# Reading a nanobody interface, one mutant at a time

The target is a thiol-disulfide isomerase or thioredoxin from Salinimicrobium, possibly a single domain of it.

Target sequence: MKVLSIALFISAALSCGNATNENKANERETAAATENIAEQEAEQEEMLTGVISKKDLQQAPYNSWFEPTFNSYEPSSEVLEVIKNNINDYEIEIFMGTWCADSQREIPKLFKILEESDYDLEKLEIVAVDRNKTLPKNVEHTAEFQMVPTIIFYKNEEEVNRFVEFSQESFEEDIAKIVSGEEYTNPYAE

The site covers two strands bearing target E91, E93 and E125, with Y154 and the loop residues E122 and K123 nearby. The binder is a 119-residue nanobody.

Starting sequence: QGQLVESGGGLVQPGGSLRLSCADAGSLLGKSAAAWYRQAPGKERELVARIMAMGTAFYADFVKGRFTISRDNAKSTLYLQMNSLKPEDTAMYYCARRDKGGPNEFPYWGQGTRVTVSA

The two are predicted to dock like this:
Amino acid sequence: MKVLSIALFISAALSCGNATNENKANERETAAATENIAEQEAEQEEMLTGVISKKDLQQAPYNSWFEPTFNSYEPSSEVLEVIKNNINDYEIEIFMGTWCADSQREIPKLFKILEESDYDLEKLEIVAVDRNKTLPKNVEHTAEFQMVPTIIFYKNEEEVNRFVEFSQESFEEDIAKIVSGEEYTNPYAE
Amino acid sequence: QGQLVESGGGLVQPGGSLRLSCADAGSLLGKSAAAWYRQAPGKERELVARIMAMGTAFYADFVKGRFTISRDNAKSTLYLQMNSLKPEDTAMYYCARRDKGGPNEFPYWGQGTRVTVSA
Repeated sequence: MKVLSIALFISAALSCGNATNENKANERETAAATENIAEQEAEQEEMLTGVISKKDLQQAPYNSWFEPTFNSYEPSSEVLEVIKNNINDYEIEIFMGTWCADSQREIPKLFKILEESDYDLEKLEIVAVDRNKTLPKNVEHTAEFQMVPTIIFYKNEEEVNRFVEFSQESFEEDIAKIVSGEEYTNPYAE
Repeated sequence: QGQLVESGGGLVQPGGSLRLSCADAGSLLGKSAAAWYRQAPGKERELVARIMAMGTAFYADFVKGRFTISRDNAKSTLYLQMNSLKPEDTAMYYCARRDKGGPNEFPYWGQGTRVTVSA
């Protein structure tokens, strides 16, 4: 039924919100359970928090999901041209969870687009959050977000628009609308 | 020997203003993300404000509305305009910048400039 060890991560768009409920029962078991606990603890220990870089995502263990999607993603050439003509005027801030299937799906696509656009990564900021989507106290109040990934596009020192969690048409079509100034409403906007 | 040099600190009365400056001989301050941090006696260093490469600025909640971060890219100089100063703003203030493409948030720091707000 479930082709879905990968699709479970993808369908876990809702569970990117709260992963702490899933594996509490494993902590009291025998030697086989000890391996399961170690894997679970490694999974919890294998997350990034704070300001990170693309290079951090290209290291183990994060490269295991970053590189396949980055390499296989092929945005439409026509849509990519719209993005290329506009995206270099923007600063971009990303809030993501390295544990989150939606972030693992979408963020490598963004980096493919940025590479194809010759985007200067000095204009990019990546903030990795824990499973509670918490930030350092001083950072929590500079930009508002509730879901990951959230990709915020700033032009002329003001937020223009944002991509939140999943695409409505395709990733590149959503990004193209944002950066070209077309009307775009993310799934959670009012 | 440091590449970042803060200045403009001093003693000021509550309600007063100061303008902090940070110079960078390496010229990366005008091309990358940068920040001001502060450390009060007995406290951990905390973010005051940060600015992205093209000028988008973010502020800690405790200083929002009173301070403005800015920079002059041609002079590679970062500023912090501090208005309506309060005694709790007393601290050593540090300029920081990001390494281009580096893994750390702000690995390059200045020596700091002291701000004292007292009657």

Numbering is sequential along each chain, not by an antibody scheme. Every mutation is in the binder, and each mutant is made from and compared with the baseline, the best design so far. All structures and effects are computed predictions, untested by experiment.

## 1. R50S/G55Q

In CDR2, R50 forms salt bridges with target E93 and E125, and G55 has a backbone hydrogen bond to target E91. Does R50S/G55Q help or hurt binding?

Prediction: It hurts. The mutant cannot be placed reliably. Serine presumably forfeits the salt bridges, though glutamine may also contribute.

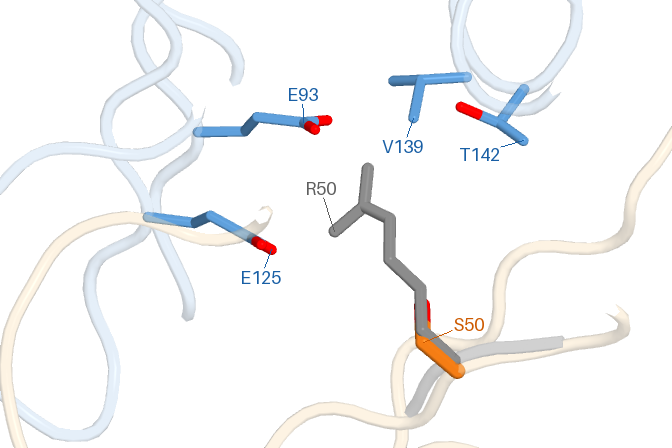
R50S overlaid on the baseline pose, with the old side chain gray, the new one orange, and target E93, E125, V139 and T142 blue. Throughout, dashed lines are the polar contacts of just the one model drawn; some don't hold up in repeat predictions, and the text doesn't count them.

## 2. G55E/E105L

Binder G55 bonds to target E91, while E105 in CDR3 has no lasting contact. Does G55E/E105L give better affinity than the baseline?

Prediction: No, far poorer affinity. No dependable complex emerges. A glutamate near target E91 could be repelled, but neither mutation is tested alone.

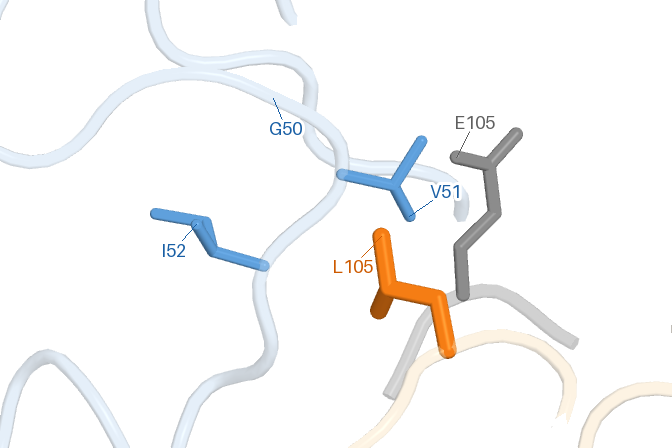
E105L on the baseline pose, with target G50, V51 and I52.

## 3. G55Y/P103G

Binder G55 meets target E91 through its backbone, and P103 in CDR3 grazes target V51 and D56. What does G55Y/P103G mean for engagement?

Prediction: Probably much weaker engagement. The binding geometry is uncertain. Tyrosine may crowd CDR2, and trading proline for glycine may loosen CDR3.

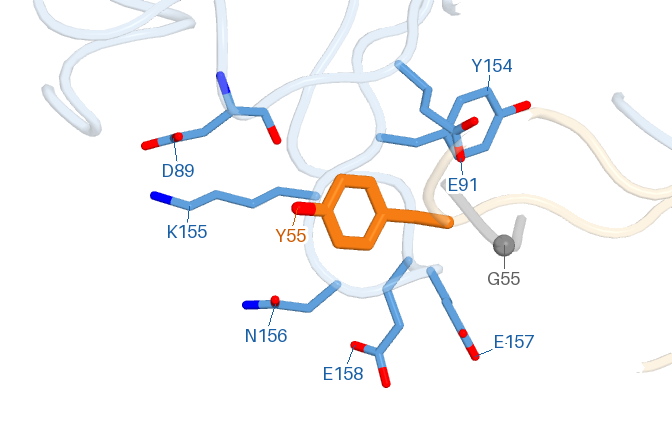
G55Y on the baseline pose, with target residues including E91, Y154 and E157.

## 4. G55R/R98V

Binder G55 bonds to target E91, and R98 in CDR3 forms a salt bridge with target E125. What happens to affinity with G55R/R98V?

Prediction: Affinity falls. No clear binding mode appears. Valine cannot form a salt bridge, and an arginine in CDR2 apparently fails to compensate.

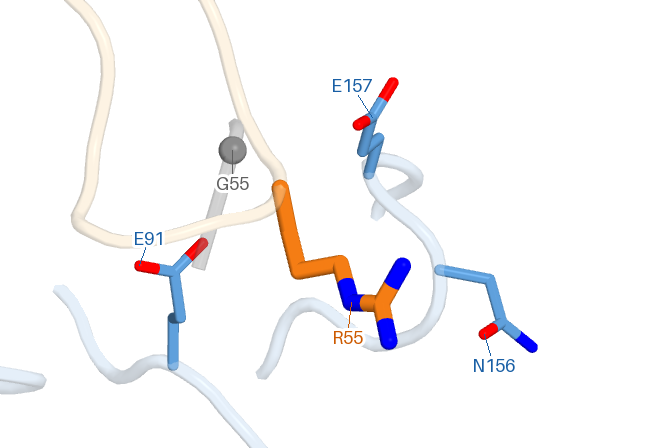
G55R on the baseline pose, with target E91, N156 and E157.

## 5. A53V

A53 in CDR2 has a backbone hydrogen bond to target E91 and rests against target K123. Does A53V disrupt association?

Prediction: Yes, severely. Branched valine may fit poorly in this baseline, but there are no trustworthy contacts to show why.

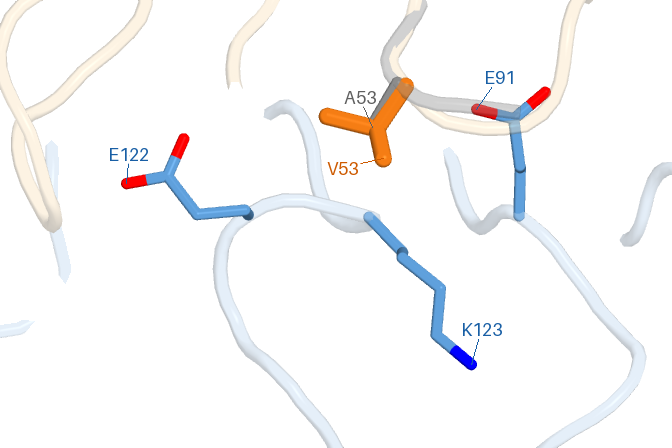
A53V on the baseline pose, with target E91, E122 and K123.

## 6. M54P/T56R

Binder M54 and T56 both make backbone hydrogen bonds to target E91. M54 also lies against target E91 and K123, while T56 adds a side-chain bond to E91 and touches target Y154. Does M54P/T56R help or hurt binding?

Prediction: It hurts badly. The complex is poorly defined. Proline lacks a backbone NH and arginine lacks threonine's hydroxyl, so either could loosen the hold on target E91.

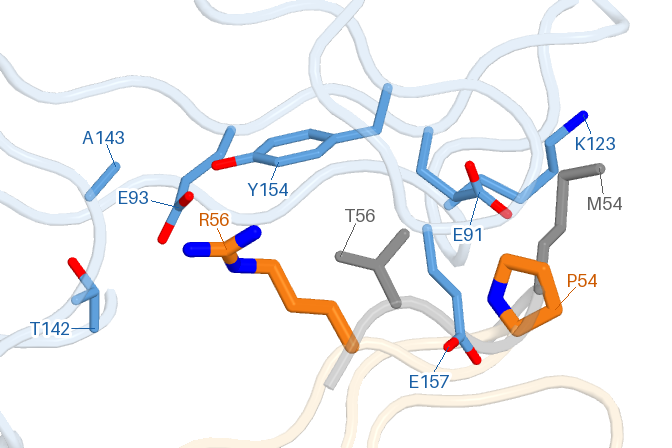
M54P/T56R, with target residues including E91, K123 and Y154.

## 7. R98K

Binder R98 pairs with target E125. Does R98K give better affinity than the baseline?

Prediction: No, far poorer affinity. The pose becomes unreliable even though the charge is kept. This suggests that arginine's reach, or the hydrogen bonding of its flat guanidinium group, matters here.

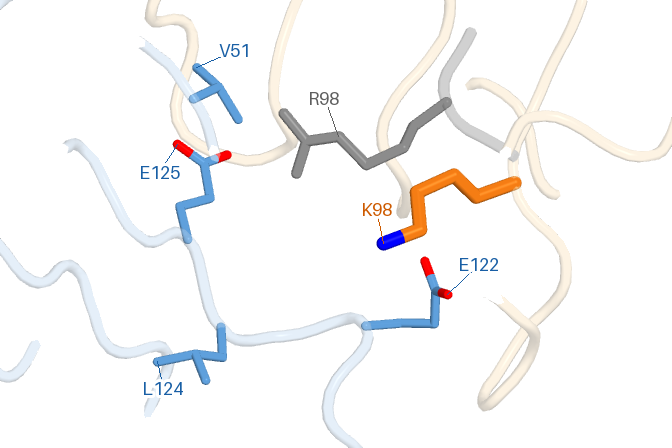
R98K, with target V51, E122, L124 and E125.

## 8. R50Y/D99Q

Binder R50 bridges target E93 and E125, while D99 in CDR3 only brushes target E122. What does R50Y/D99Q mean for engagement?

Prediction: Probably much weaker engagement. No convincing arrangement is found. Neutral tyrosine is likely a poor partner for the glutamates, although D99Q may share the blame.

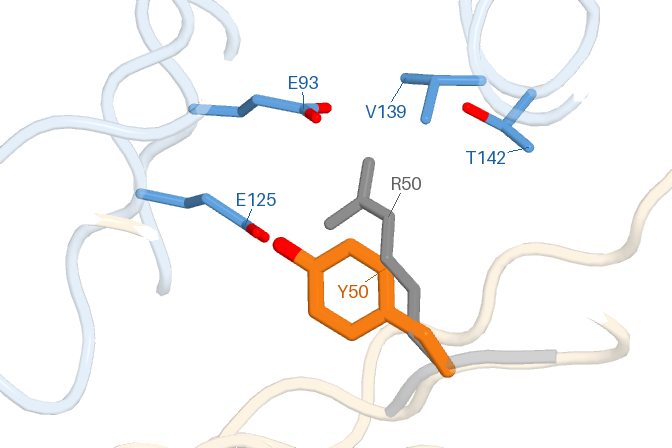
R50Y on the baseline pose, with target E93, E125, V139 and T142.

## 9. R50H

Binder R50 offers a positive charge to target E93 and E125. What happens to affinity with R50H alone?

Prediction: Affinity falls sharply. The binder's placement is doubtful. Histidine is shorter and mostly uncharged at neutral pH, so it probably cannot span the glutamates.

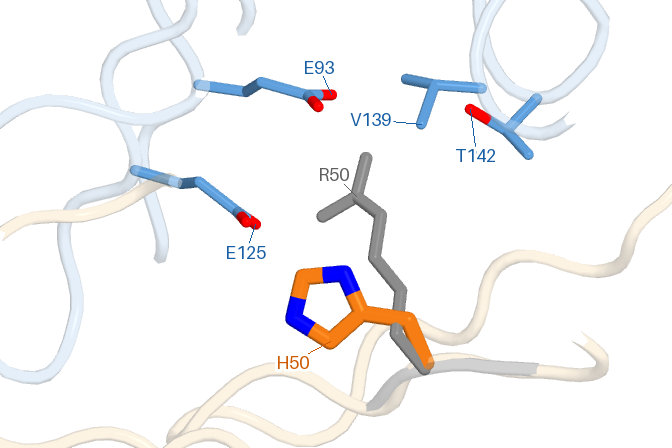
R50H on the baseline pose, with target E93, E125, V139 and T142.

## 10. R50K/G101V

Binder R50 pairs with target E93 and E125, whereas G101 in CDR3 has no consistent partner. Does R50K/G101V disrupt association?

Prediction: Yes, severely. The pose is unresolved. Lysine may lack the geometry to engage both glutamates, or valine may strain CDR3.

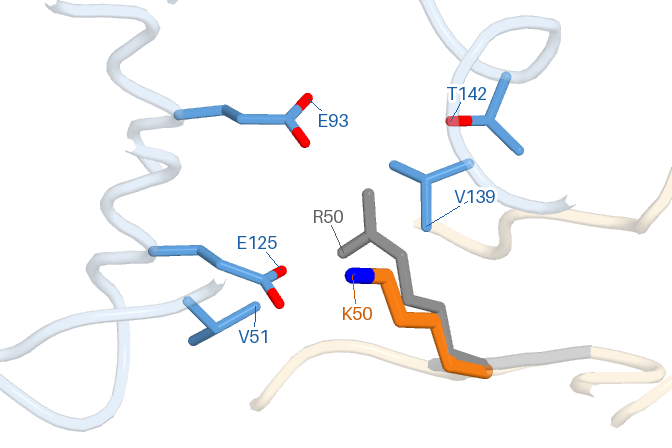
R50K on the baseline pose, with target residues including E93 and E125.

## 11. M52Q/M54H

Binder M52 and M54 lie against target E91. M54 also bonds to it through the backbone and touches target K123. Does M52Q/M54H help or hurt binding?

Prediction: It hurts greatly. No reliable interface remains. Flexible, nonpolar methionines may cover the carbon stems of these charged residues better than polar replacements do.

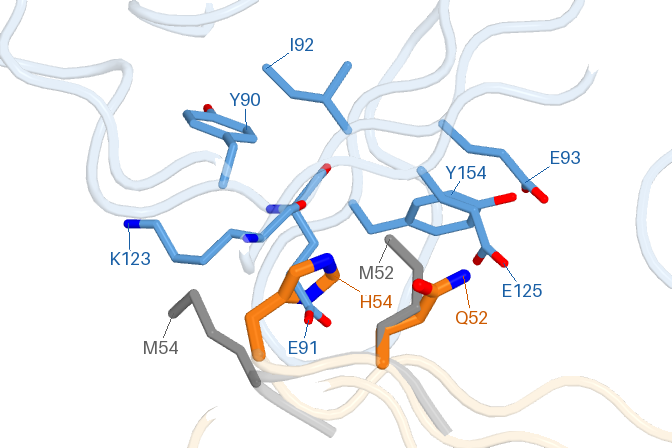
M52Q/M54H on the baseline pose, with target residues including E91, K123 and E125.

## 12. L29I/A53V

L29 in CDR1 makes no regular contact, while binder A53 meets target E91 and K123. Does L29I/A53V give better affinity than the baseline?

Prediction: No, far poorer affinity. As with A53V alone, placement is uncertain, so L29I offers no evident rescue. The starting design is still the baseline.

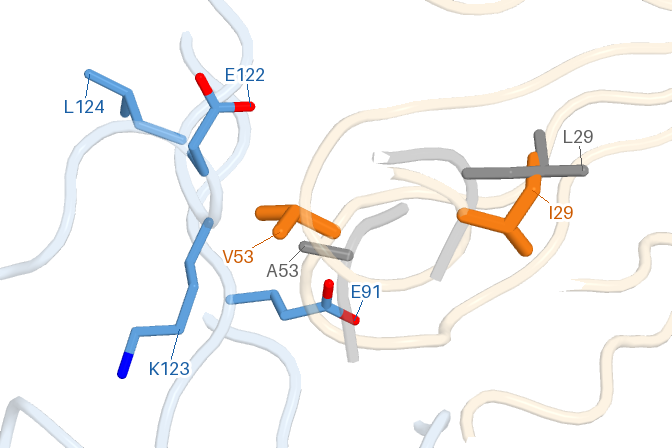
L29I/A53V on the baseline pose, with target E91, E122, K123 and L124.

## 13. A53V/K100P

Binder A53 contacts target E91 and K123, and K100 in CDR3 skims target E122. What does A53V/K100P mean for engagement?

Prediction: Probably stronger engagement, making this the new baseline. V53 keeps the backbone bond to target E91 and now leans on target E122, which P100 only brushes.

Since A53V alone fares badly, K100P makes the difference in this pair. The contacts do not explain how, but a reshaped CDR3 might accommodate the valine.

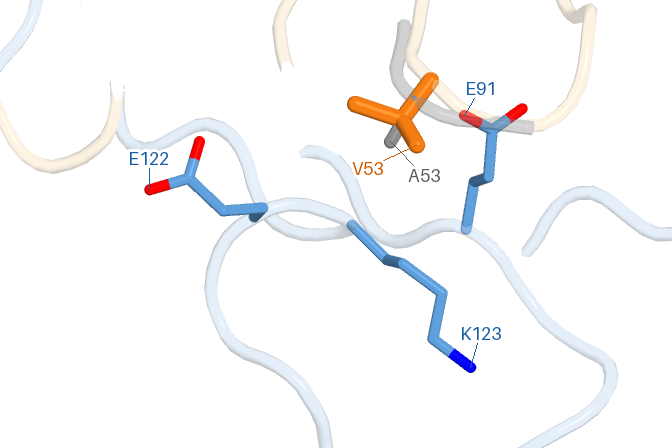
A53V, with target E91, E122 and K123.

## 14. G101D/N104G

Binder G101 now has a backbone hydrogen bond to target E122, and binder N104 bonds to the backbone of target V51. What happens to affinity with G101D/N104G?

Prediction: Affinity rises, and both mutations are carried forward. The local contacts look unhelpful: D101 puts a negative charge near target E122, and G104 merely grazes target V51.

However, binder R98 regains its salt bridge to target E125 and binder R50 gains a hydrogen bond to target T142, while binder M52 loses contact with E125. The benefit may come from CDR3 settling differently, through either mutation or both.

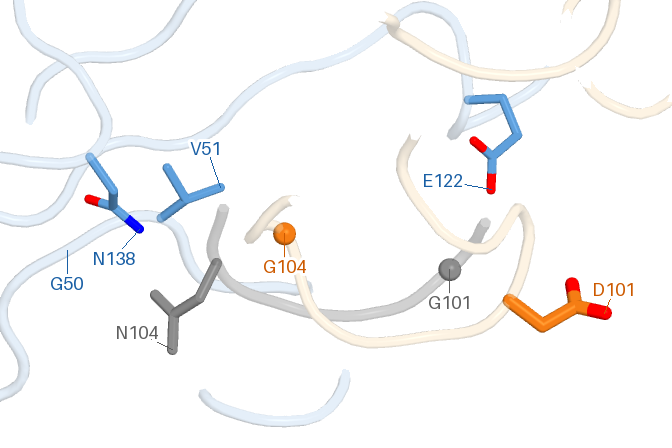
G101D/N104G, with target G50, V51, E122 and N138.

## 15. G55Y

Binder G55 now has only glancing contact with target E91 and E157. Does G55Y disrupt association?

Prediction: Yes, severely, so the baseline stands. No credible pose is found. Every mutant replacing G55 loses ground, suggesting that CDR2 needs glycine's small size or backbone freedom.

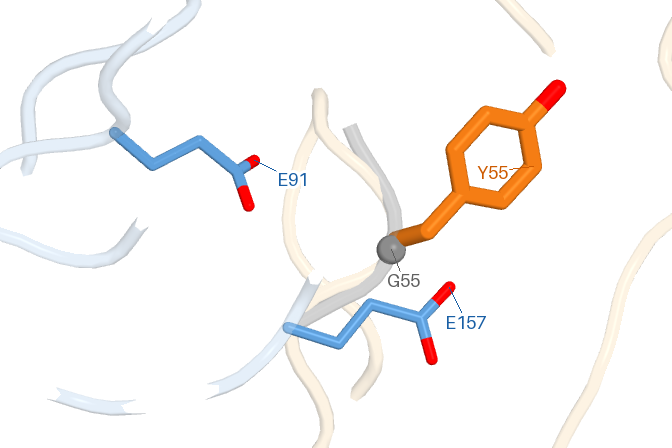
G55Y on the baseline pose, with target E91 and E157.

## 16. P100L

Binder P100 scarcely reaches target E122. Does P100L help or hurt binding?

Prediction: It helps, and L100 joins the baseline. Leucine sits against target E122, and binder G102 gains a backbone hydrogen bond to that residue. Binder M52 and V53 regain contact with target E125 and K123, respectively, while binder R50 loses its bond to target T142.

Leucine probably covers the glutamate's carbon stem better, and proline's rigidity appears dispensable.

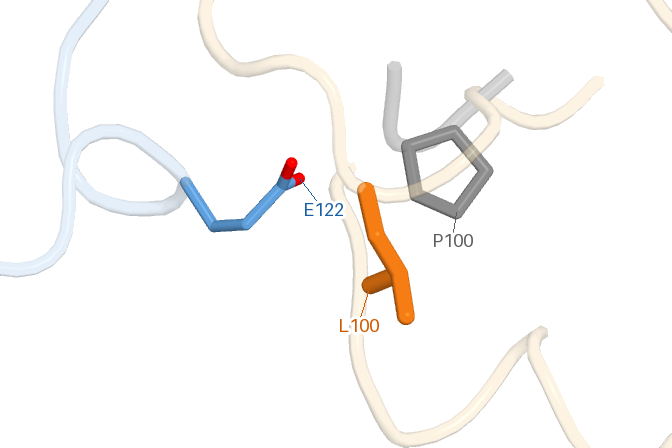
P100L, with target E122.

## 17. R98G/L100K

Binder R98 pairs with target E125, and binder L100 rests on target E122. Does R98G/L100K give better affinity than the baseline?

Prediction: No, far poorer affinity, so neither mutation is kept. G98 only grazes target E122, while K100 makes a backbone hydrogen bond to it and binder D99 brings a like charge close.

Binder R50 loses its salt bridge to target E93, binder D101 its backbone bond to target E122, and binder P103 its contact with target L121. Removing both the arginine and the leucine plausibly unsettles the wider interface.

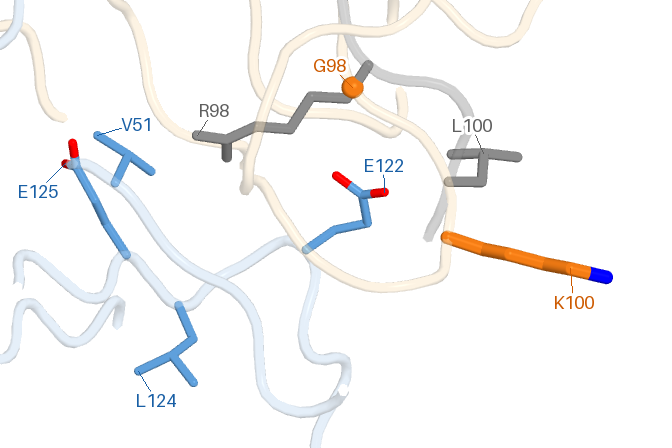
R98G/L100K, with target V51, E122, L124 and E125.

## What does this target want from a binder?

The best design is mutant 16, carrying A53V/K100L/G101D/N104G. It is predicted to bind far better than the start, with a confidently modelled interface.

Final sequence: QGQLVESGGGLVQPGGSLRLSCADAGSLLGKSAAAWYRQAPGKERELVARIMVMGTAFYADFVKGRFTISRDNAKSTLYLQMNSLKPEDTAMYYCARRDLDGPGEFPYWGQGTRVTVSA

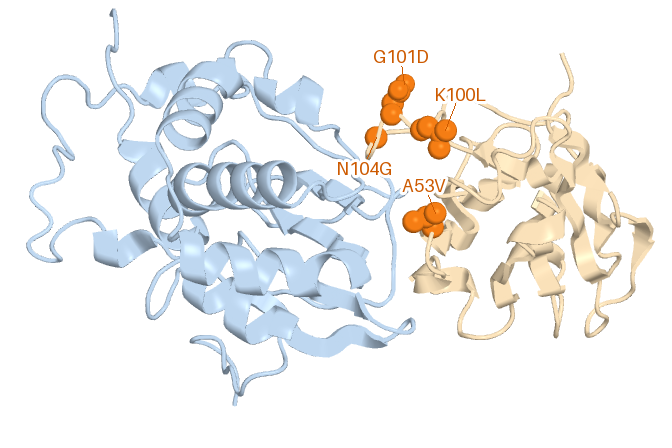
The final complex, with the target pale blue, the binder pale orange, and side chains that differ from the start as orange spheres.

The predictions favor arginine at binder positions 50 and 98, the first pairing with target E93 and E125 and the second with E125. In CDR2, they favor backbone hydrogen bonds from positions 53, 54 and 56 to target E91, supported by threonine's hydroxyl at 56 and glycine at 55.

Nonpolar side chains surround these bonds in the best model. Binder M52, V53 and M54 cover target E91, K123 and E125, and binder F58 meets target E93, H141 and Y154. In CDR3, L100 lies on target E122, and P103 on target L121 and L124 through I126.

The predictions argue against replacing either arginine, even with lysine, adding a side chain at 55, or using valine at 53 while lysine remains at 100. Polar replacements for the methionines, proline at 54 and arginine at 56 also look unfavorable, though that evidence comes only from paired mutations.